The target is bovine mitochondrial adrenodoxin, specifically its 2Fe-2S ferredoxin-type domain.

Target sequence: ITVHFINRDGETLTTKGKIGDSLLDVVVQNNLDIDGFGACEGTLACSTCHLIFEQHIFEKLEAITDEENDMLDLAYGLTDRSRLGCQICLTKAMDNMTVRVPDAV

Starting antibody Fv: VH: EVQLVQSGAEVKKPGESLKISCKGSGYDFTRNAIGWVRQMPGKGLEWMGLIIPRAGRTEYSPSFQGQVTISADKSITTAYLQWSSLKASDTAMYYCARGLYRGVSALASWGQGTLVTVSS VL: DIVMTQTPLSSPVTLGQPASISCRSSQSLDEFGEPRGLSWLQQRPGQPPRLLIYEVSKRASGVPDRFSGSGAGTDFTLKISRVEAEDVGVYYCMQYYNRPLTFGGGTKVEIK

The predicted pose of the binder on its target:
């Protein structure tokens, strides 16, 4: 499926991922130029895979775990549509979705 | 029910320090941001900044950066707004408000306000 | 900083008649093609602000359905379908689309 990342500079990075891949997997496997993304490699020891989702996608995401919620609370630029991308795996419904990379500071 | 109870009115002189409080109850204090809003006499509302109590993470409006300190004590579910040296221009009503969510969001629950008067 | 401009400054209204308050932002509040990050507050005389509307059009808990919000882009509206005596006060729009959070200058609603 196709995913669009709006990077911090406003540039849209468009790439493809397999159903079941996390959004971190998509960034890493396609070498997307997103500074500092996924520093803890999906271990929930950081919030650098923080992404902001479209409302209609966010509403249908799997329920946030307490562990993700605790780490997400430390993220800069937190919104009501924020999740950690390493915890979100691609589904068919996510084809052509757009996510935004929040500002680092 | 969600409640934010602020400390009482203060009358101070320029140069004095002050720390006012906002105690939250009726919800998990650590899950929502607490913001501070200033209303100068006869004027509108100004966002000063917020704290995310679990992380201790603060964010300030550029207008208030370096002018005040926002903090919280999770063990007593209380947020604070603090000045090291008050000015007459700090005379205002100060509100705390709880966001709907853990980050920046609409300000859903409001304290009753703390009137701070600074006069020589 | 996003500047929020409210009109009118004052809105005297006959009891039972509608009121409409406008808020304009200095930049679009659209994200992913949909407006977001705009709220409306009511401040009755001598009271703290109270949330009426969030996310442009969603009523907060306990807010009567005579209050409605709408808008997109840079133009947003709060409507009171039938003004009641308890609606007297100052109304503010507030954006939380970007930091810092900013308020409109306020609109005073009063009964004439």
């Amino acid at each position: 499926i196709t995913v669009h990342f709006i990077n911090r500079d406003g540039e849209t990075l468009t790439t493809k991922g397999k159903i079941g891949d996390s959004l971190l997997d998509v960034v890493v496997q396609n070498n997307l130029d997103i500074d500092g993304f996924g520093a803890c490699e999906g271990t929930l020891a950081c919030s650098t895979c923080h992404l902001i989702f479209e409302q209609h996608i966010f509403e249908k995401l799997e329920a946030i775990t307490d562990e993700e919620n605790d780490m997400l609370d430390l993220a800069y630029g937190l919104t009501d549509r924020s999740r950690l991308g390493c915890q979100i795996c691609l589904t068919k419904a996510m084809d052509n979705m757009t996510v935004r990379v929040p500002d680092a500071v | 029910e969600v409640q934010l109870v602020q400390s009482g009115a203060e009358v101070k002189k320029p140069g004095e320090s002050l720390k006012i409080s906002c105690k939250g109850s009726g919800y998990d204090f650590t899950r929502n941001a607490i913001g501070w809003v200033r209303q100068m006499p006869g004027k509108g509302l100004e966002w000063m900044g917020l704290i995310i109590p679990r992380a201790g993470r603060t964010e300030y409006s550029p207008s208030f950066q370096g002018q005040v300190t926002i903090s919280a004590d999770k063990s007593i579910t209380t947020a604070y707004l603090q000045w090291s040296s008050l000015k007459a221009s700090d005379t205002a009503m100060y509100y705390c408000a709880r966001g709907l969510y853990r980050g920046v969001s609409a300000l859903a629950s409001w304290g009753q306000g703390t009137l701070v008067t600074v006069s020589s | 900083d996003i500047v929020m401009t409210q009109t009118p400054l004052s809105s005297p209204v006959t009891l039972g008649q509608p009121a409409s308050i406008s808020c304009r932002s200095s930049q679009s509040l659209d994200e992913f093609g949909e407006p977001r990050g705009l709220s409306w507050l009511q401040q009755r005389p001598g009271q703290p602000p109270r949330l009426l509307i969030y996310e442009v059009s969603k009523r907060a808990s306990g807010v009567p359905d005579r209050f409605s919000g709408s808008g997109a882009g840079t133009d947003f509206t709060l409507k009171i379908s039938r003004v009641e005596a308890e609606d007297v006060g100052v109304y503010y729009c507030m954006q939380y689309y970007n930091r810092p959070l900013t308020f409109g200058g306020g609109t005073k609603v009063e009964i004439k």

All structures and binding outcomes here were predicted by a model, and none was measured in an assay.

The first variant carried H:R102L in CDR-H3 (H: and L: mark the binder's heavy and light chains, unprefixed residues are the target's, and each chain is numbered sequentially). The starting antibody could not be placed reliably on the target, so the arginine had no assignable partners. From what the model said, the mutation likely had no effect on binding. The leucine version was just as hard to place, and the start remained the running best.

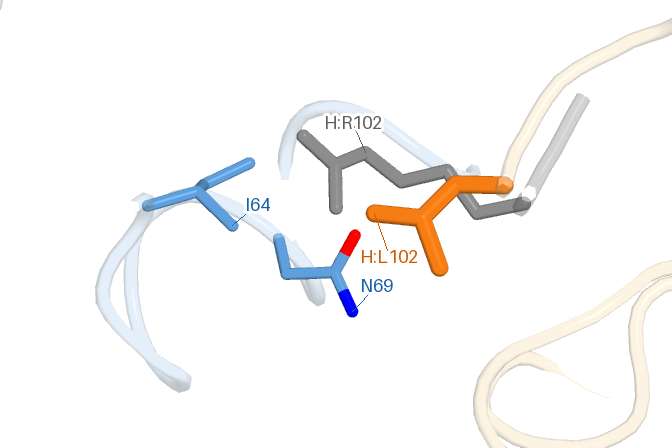
H:R102L near target I64 and N69, with the old binder overlaid on the new pose, the old side chain in gray, the new one in orange and target residues in blue. Dashes in these pictures mark polar contacts in a single prediction; the text goes by what most predictions agree on, which may be fewer bonds.

Next came L:E55H in CDR-L2, replacing a glutamate whose contacts were likewise unknown. This variant was predicted to be on par with the running best. Removing a negative charge still gave no dependable binding mode, and the mutation was dropped.

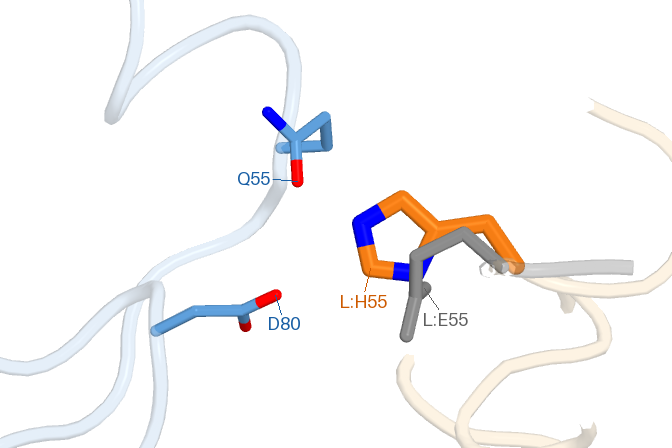
L:E55H, with target Q55 and D80.

L:R36Y exchanged a CDR-L1 arginine, also without defined partners, for tyrosine. Binding to the target rose, per the model. The complex now had a definite arrangement, in which L:Y36 hydrogen-bonded to D80 and R81 and lay against R81. An arginine here may have been repelled by R81, whereas tyrosine offers a neutral ring for it to rest on and a hydroxyl for hydrogen bonding. This became the running best.

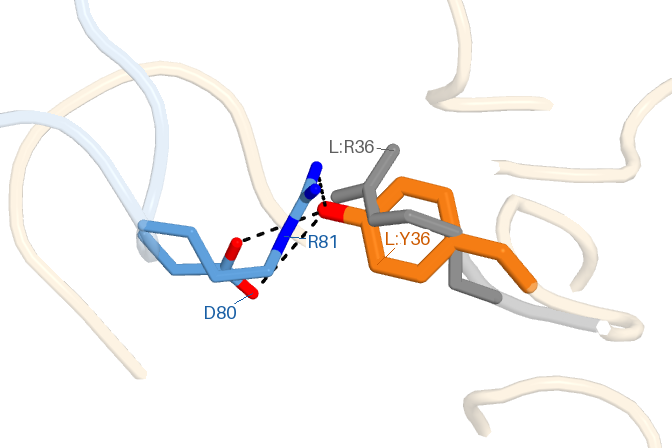
L:R36Y, with target D80 and R81.

H:R102V was made on that new background. The CDR-H3 arginine could now be seen forming a salt bridge with D73, lying against L72 and hydrogen-bonding to N69, including its backbone. For this mutation, the model expected binding to fall sharply, and the antibody no longer had a reliable position. Valine is short and uncharged, so it presumably could replace neither the arginine's reach nor its polar bonds. The arginine stayed.

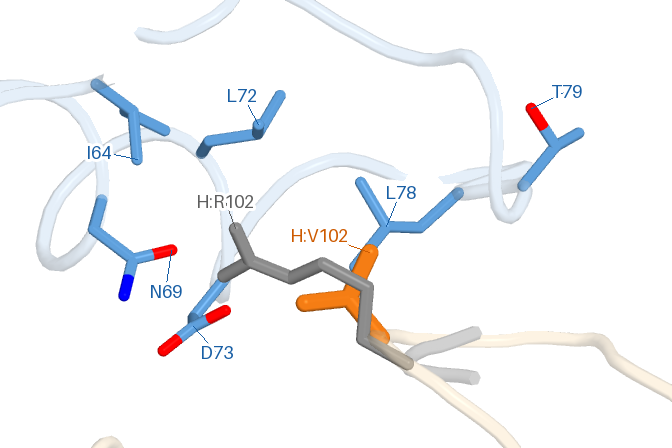
H:R102V, with target N69, L72, D73 and their neighbors.

H:R102T put threonine in place of the same arginine, the partner of N69, L72 and D73. Predicted binding strength was far lower than for the running best, again without a trustworthy complex. A hydroxyl on a valine-sized side chain was apparently no substitute, which suggested that the site called for length, positive charge or both.

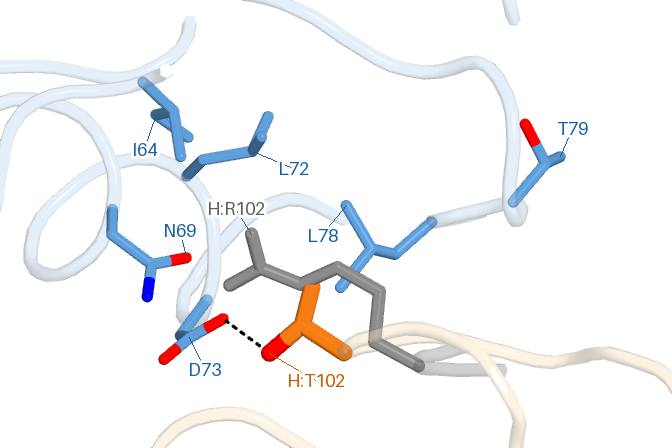
H:R102T, with target N69, L72, D73 and their neighbors.

The next variant combined H:R102H with L:F32Y. The arginine held N69, L72 and D73, while the CDR-L1 phenylalanine sat in a patch formed by I6, I52, F53, E54, T98, V99 and R100. The resulting antibody was modelled as a much looser binder than the running best and could not be placed with confidence. Histidine is shorter than arginine and mostly neutral, and a tyrosine hydroxyl may be awkward to bury in a largely nonpolar patch. Either mutation, or both, could have been responsible.

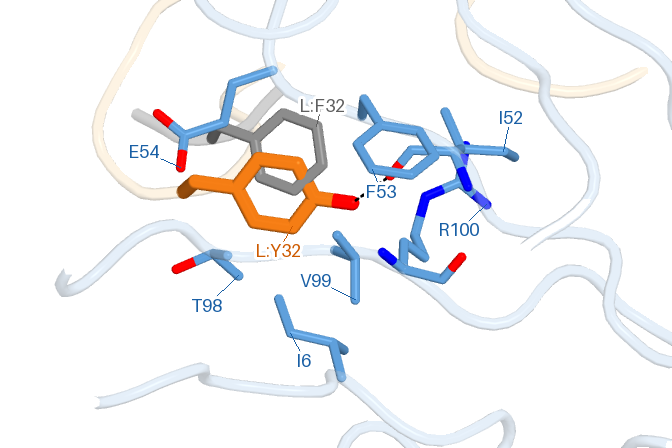
L:F32Y, with target I6, I52, F53, E54, T98, V99 and R100.

H:L107F enlarged a CDR-H3 leucine that had no consistent contact with the target. Going by the model, it likely left binding unchanged. The phenylalanine did not engage the target either. Elsewhere, H:R31 lost its contact with N69 and its salt bridges to D70 and D73, while H:R54 gained a salt bridge to D73 and H:R57 met A75. One arginine may have compensated for another along this acidic stretch. The mutation was not kept.

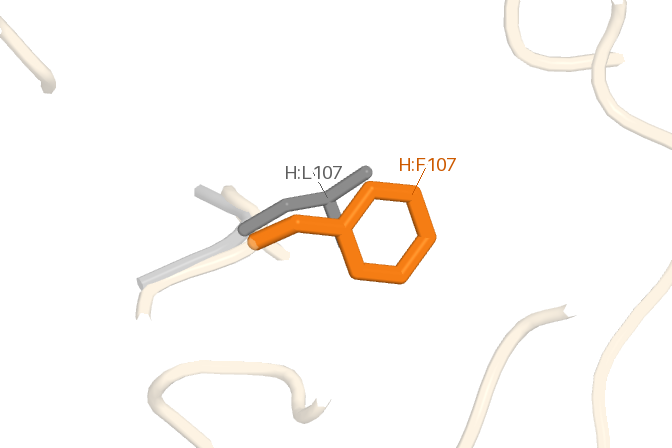
H:L107F, with no target residue near enough to be drawn.

L:F32Q changed only the phenylalanine lying against I6, I52 to E54 and T98 to R100. With glutamine there, the antibody was predicted to be a far poorer binder than the running best, and its binding mode became uncertain. A flexible, polar amide probably could not cover the patch as a flat hydrophobic ring did. This single mutation pointed to L:F32 as an anchor in its own right.

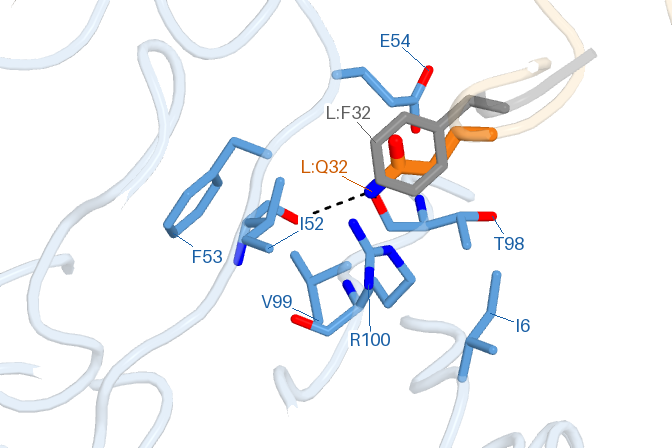
L:F32Q, with target I6, I52, F53, E54, T98, V99 and R100.

L:G37A added a methyl group to the CDR-L1 glycine next to L:Y36, a residue with no lasting target contact. Binding rose substantially, per the model. The alanine had no regular partner either; H:V104 gained contact with T79, and H:R102 lost its hydrogen bond to the N69 backbone. Those small shifts did not explain so large a gain. One possibility is that alanine, with less backbone freedom than glycine, steadied the loop carrying L:F32 and L:Y36. The running best now held L:R36Y and L:G37A.

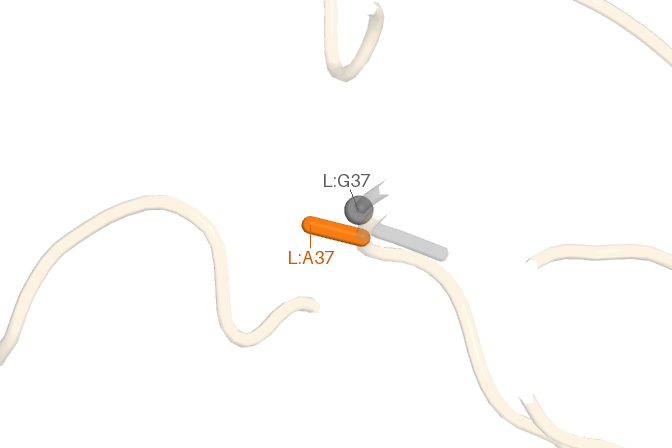
L:G37A, with no target residue near enough to be drawn.

L:Y36D replaced the tyrosine, which in this background rested against R81, with aspartate. The model expected binding to fall. L:D36 did form a salt bridge with R81, and new contacts linked H:R57 to the L74 backbone and H:R102 to D80, but L:F32 lost touch with I52. The charge pair seemed to be worth less than the ring's packing, perhaps because it also brought a negative charge near D80.

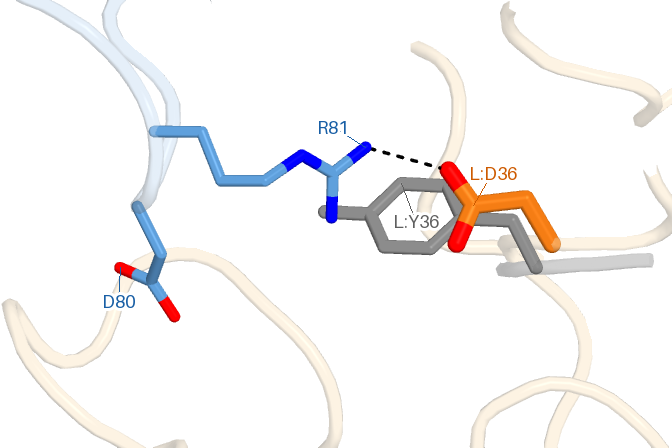
L:Y36D, with target D80 and R81.

L:Y36L swapped the same tyrosine beside R81 for leucine. Computed binding strength was lower than for the running best. Leucine only grazed R81, and L:F32 lost I6 and I52, although L:E31 gained a salt bridge to R81 and the H:R102 backbone bonded to D80. Hydrophobicity alone was apparently not enough. A flat ring probably suited R81 better and may also have helped keep L:F32 seated.

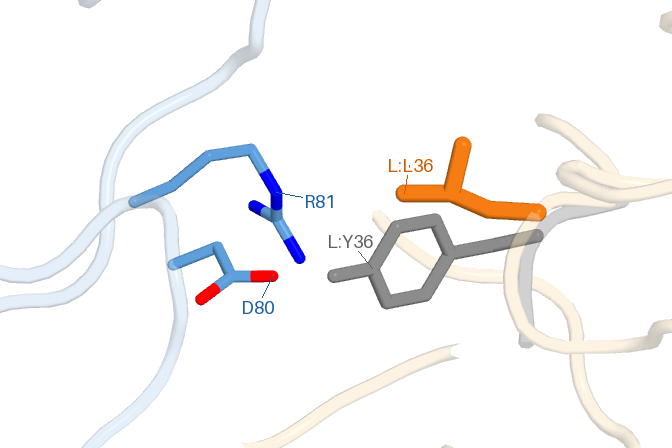
L:Y36L, with target D80 and R81.

H:V104D and L:Y36N were then made together. The CDR-H3 valine had been touching L78 and T79, and the tyrosine R81. The result was a much looser predicted binder than the running best, with no dependable placement on the target. Aspartate put a charge at a packing site close to acidic D80, and asparagine removed the ring at L:36. Both were plausible costs, but this variant could not separate them.

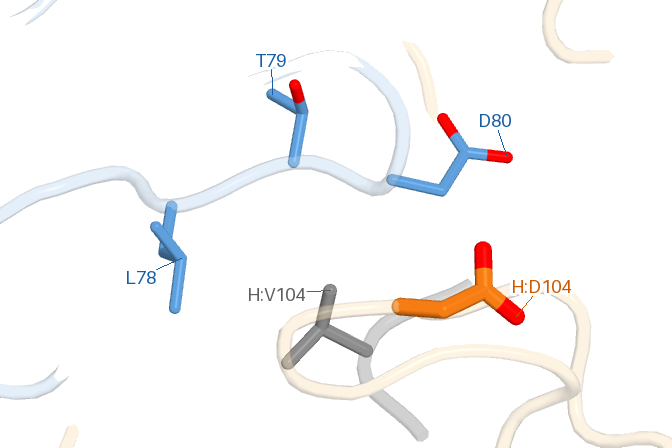
H:V104D, with target L78, T79 and D80.

H:Y101K put lysine in place of a CDR-H3 tyrosine that lay against D80. From what the model said, this likely diminished binding. The lysine still touched D80 but formed no salt bridge. H:R102 lost contact with L78 and H:V104 with T79, while H:R57 traded a backbone hydrogen bond at D73 for one at L74. H:R102 also regained its bond to the N69 backbone, and L:R99 reached G77. The added charge may have disturbed the loop's packing without earning an ion pair in return.

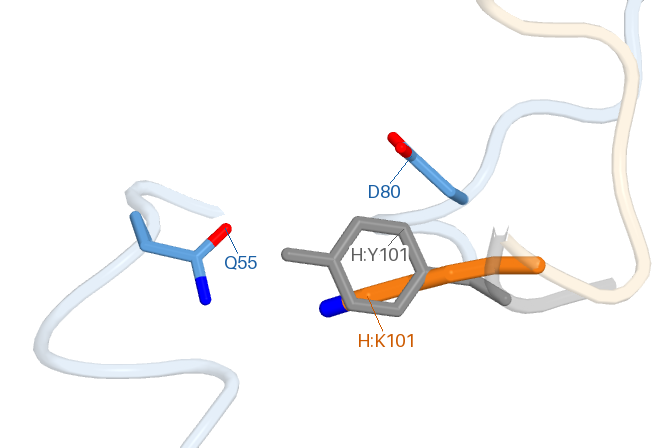
H:Y101K, with target Q55 and D80.

The following variant paired H:Y101G with H:S105G in CDR-H3, where the tyrosine leaned on D80 and the serine only brushed it. This was likely a better binder than the running best, according to the model. Both glycines made only marginal contact with D80, so direct contacts did not account for the gain. Less bulk or more backbone freedom may have let the loop settle around H:R102 and H:V104. Neither mutation could be credited alone, and both joined L:R36Y and L:G37A in the running best.

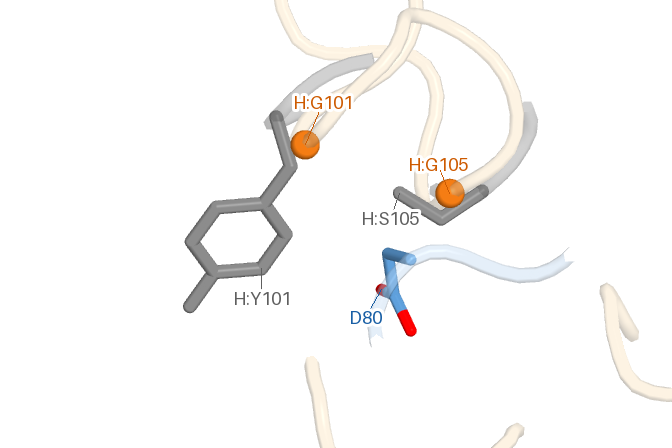
H:Y101G and H:S105G, with target D80.

L:Y36D was tried again on this background, where the tyrosine hydrogen-bonded to D80 as well as resting on R81. Binding dropped steeply, per the model. This time the aspartate had no stable target contact. L:F32 lost T98 and V99, H:R31 lost its bond to the D66 backbone, and L:E34 came close to the like-charged E54, though the H:R102 backbone gained a bond to D80. Losing the ring with no salt bridge to offset it, along with an apparent shift of CDR-L1, could explain the larger penalty.

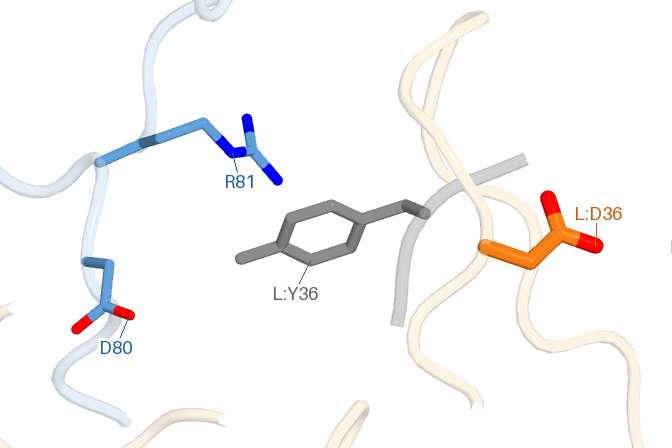
L:Y36D, shown alongside target D80 and R81.

H:R57Y came together with L:Y96N. The CDR-H2 arginine had hydrogen-bonded to the backbones of D73 and A75 and touched L74, while the CDR-L3 tyrosine just reached D80. For this pair, the model expected binding to fall. H:Y57 kept the L74 contact without either hydrogen bond, and L:N96 did not engage the target. H:A55 gained packing against D73 and L74, and H:V104 against D80. The missing backbone bonds were a plausible cause, though a contribution from L:Y96N could not be excluded.

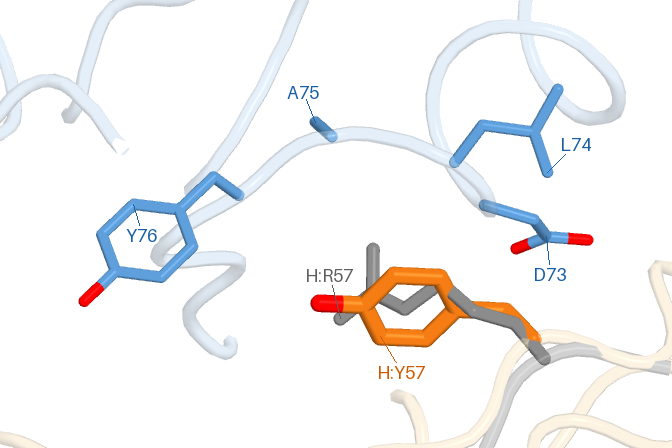
H:R57Y, with target D73, L74, A75 and Y76.

H:R31H and H:A55H placed histidines in CDR-H1 and CDR-H2. The arginine had formed salt bridges with D66, D70 and D73, bonded to the D66 backbone and touched N69; the alanine only skimmed D73 and L74. Predicted binding strength seemed level with the running best. H:H31 lay against N69, D70 and D73 and hydrogen-bonded to D73, while H:H55 bonded to D70 and packed against D70, D73 and L74. A few packing contacts shifted elsewhere. The new hydrogen bonds and packing may have offset the lost salt bridges, and the pair was not carried forward.

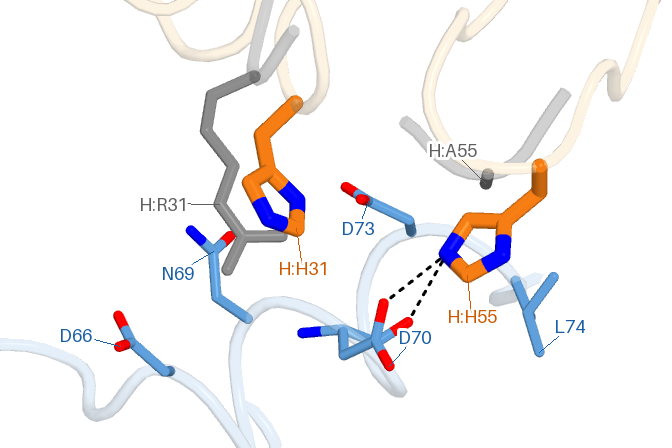
H:R31H and H:A55H, with target D66, N69, D70, D73 and L74.

The best design overall carried L:R36Y, L:G37A, H:Y101G and H:S105G. It was predicted to bind far better than the start, with moderate confidence in the modelled interface.

Final antibody Fv: VH: EVQLVQSGAEVKKPGESLKISCKGSGYDFTRNAIGWVRQMPGKGLEWMGLIIPRAGRTEYSPSFQGQVTISADKSITTAYLQWSSLKASDTAMYYCARGLGRGVGALASWGQGTLVTVSS VL: DIVMTQTPLSSPVTLGQPASISCRSSQSLDEFGEPYALSWLQQRPGQPPRLLIYEVSKRASGVPDRFSGSGAGTDFTLKISRVEAEDVGVYYCMQYYNRPLTFGGGTKVEIK

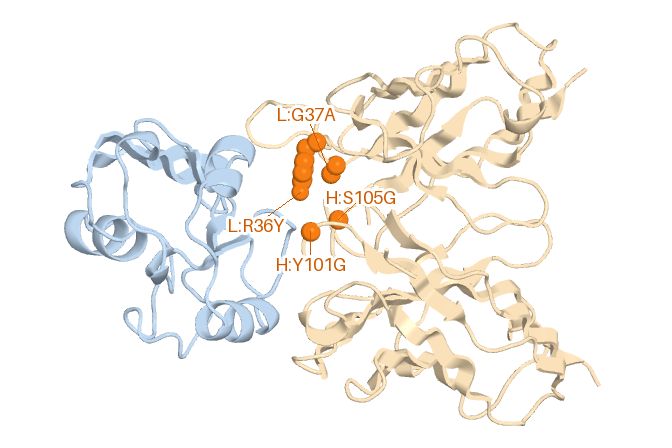
The whole final complex, with the target in pale blue, the binder in pale orange and side chains that differ from the start as orange spheres.

Taken together, the predictions favored a binder that met the target's acidic stretch from D66 to D73 with positive charges and hydrogen-bond donors. The clearest need was arginine at H:102, reaching N69, L72, D73 and L78. H:R31 and H:R54 added salt bridges, and H:R57 bonded to the target backbone, although histidine was tolerated at H:31 alongside H:A55H. On the light chain, the model preferred two aromatics: phenylalanine at L:32 for the patch around I6, I52, F53 and V99, and tyrosine at L:36 for D80 and R81. Supporting contacts came from H:V104 on T79, L:E31 on R81 and R100, and L:R99 on the L78 backbone, none of them tested alone.

The predictions also favored alanine at L:37 and the glycine pair at H:101 and H:105, probably for their effects on loop shape. They argued against short side chains at H:102, a polar amide at L:32, and arginine, aspartate or leucine at L:36. Simply placing an opposite charge beside a target residue was not enough either, since both aspartate near R81 and lysine near D80 lowered predicted binding.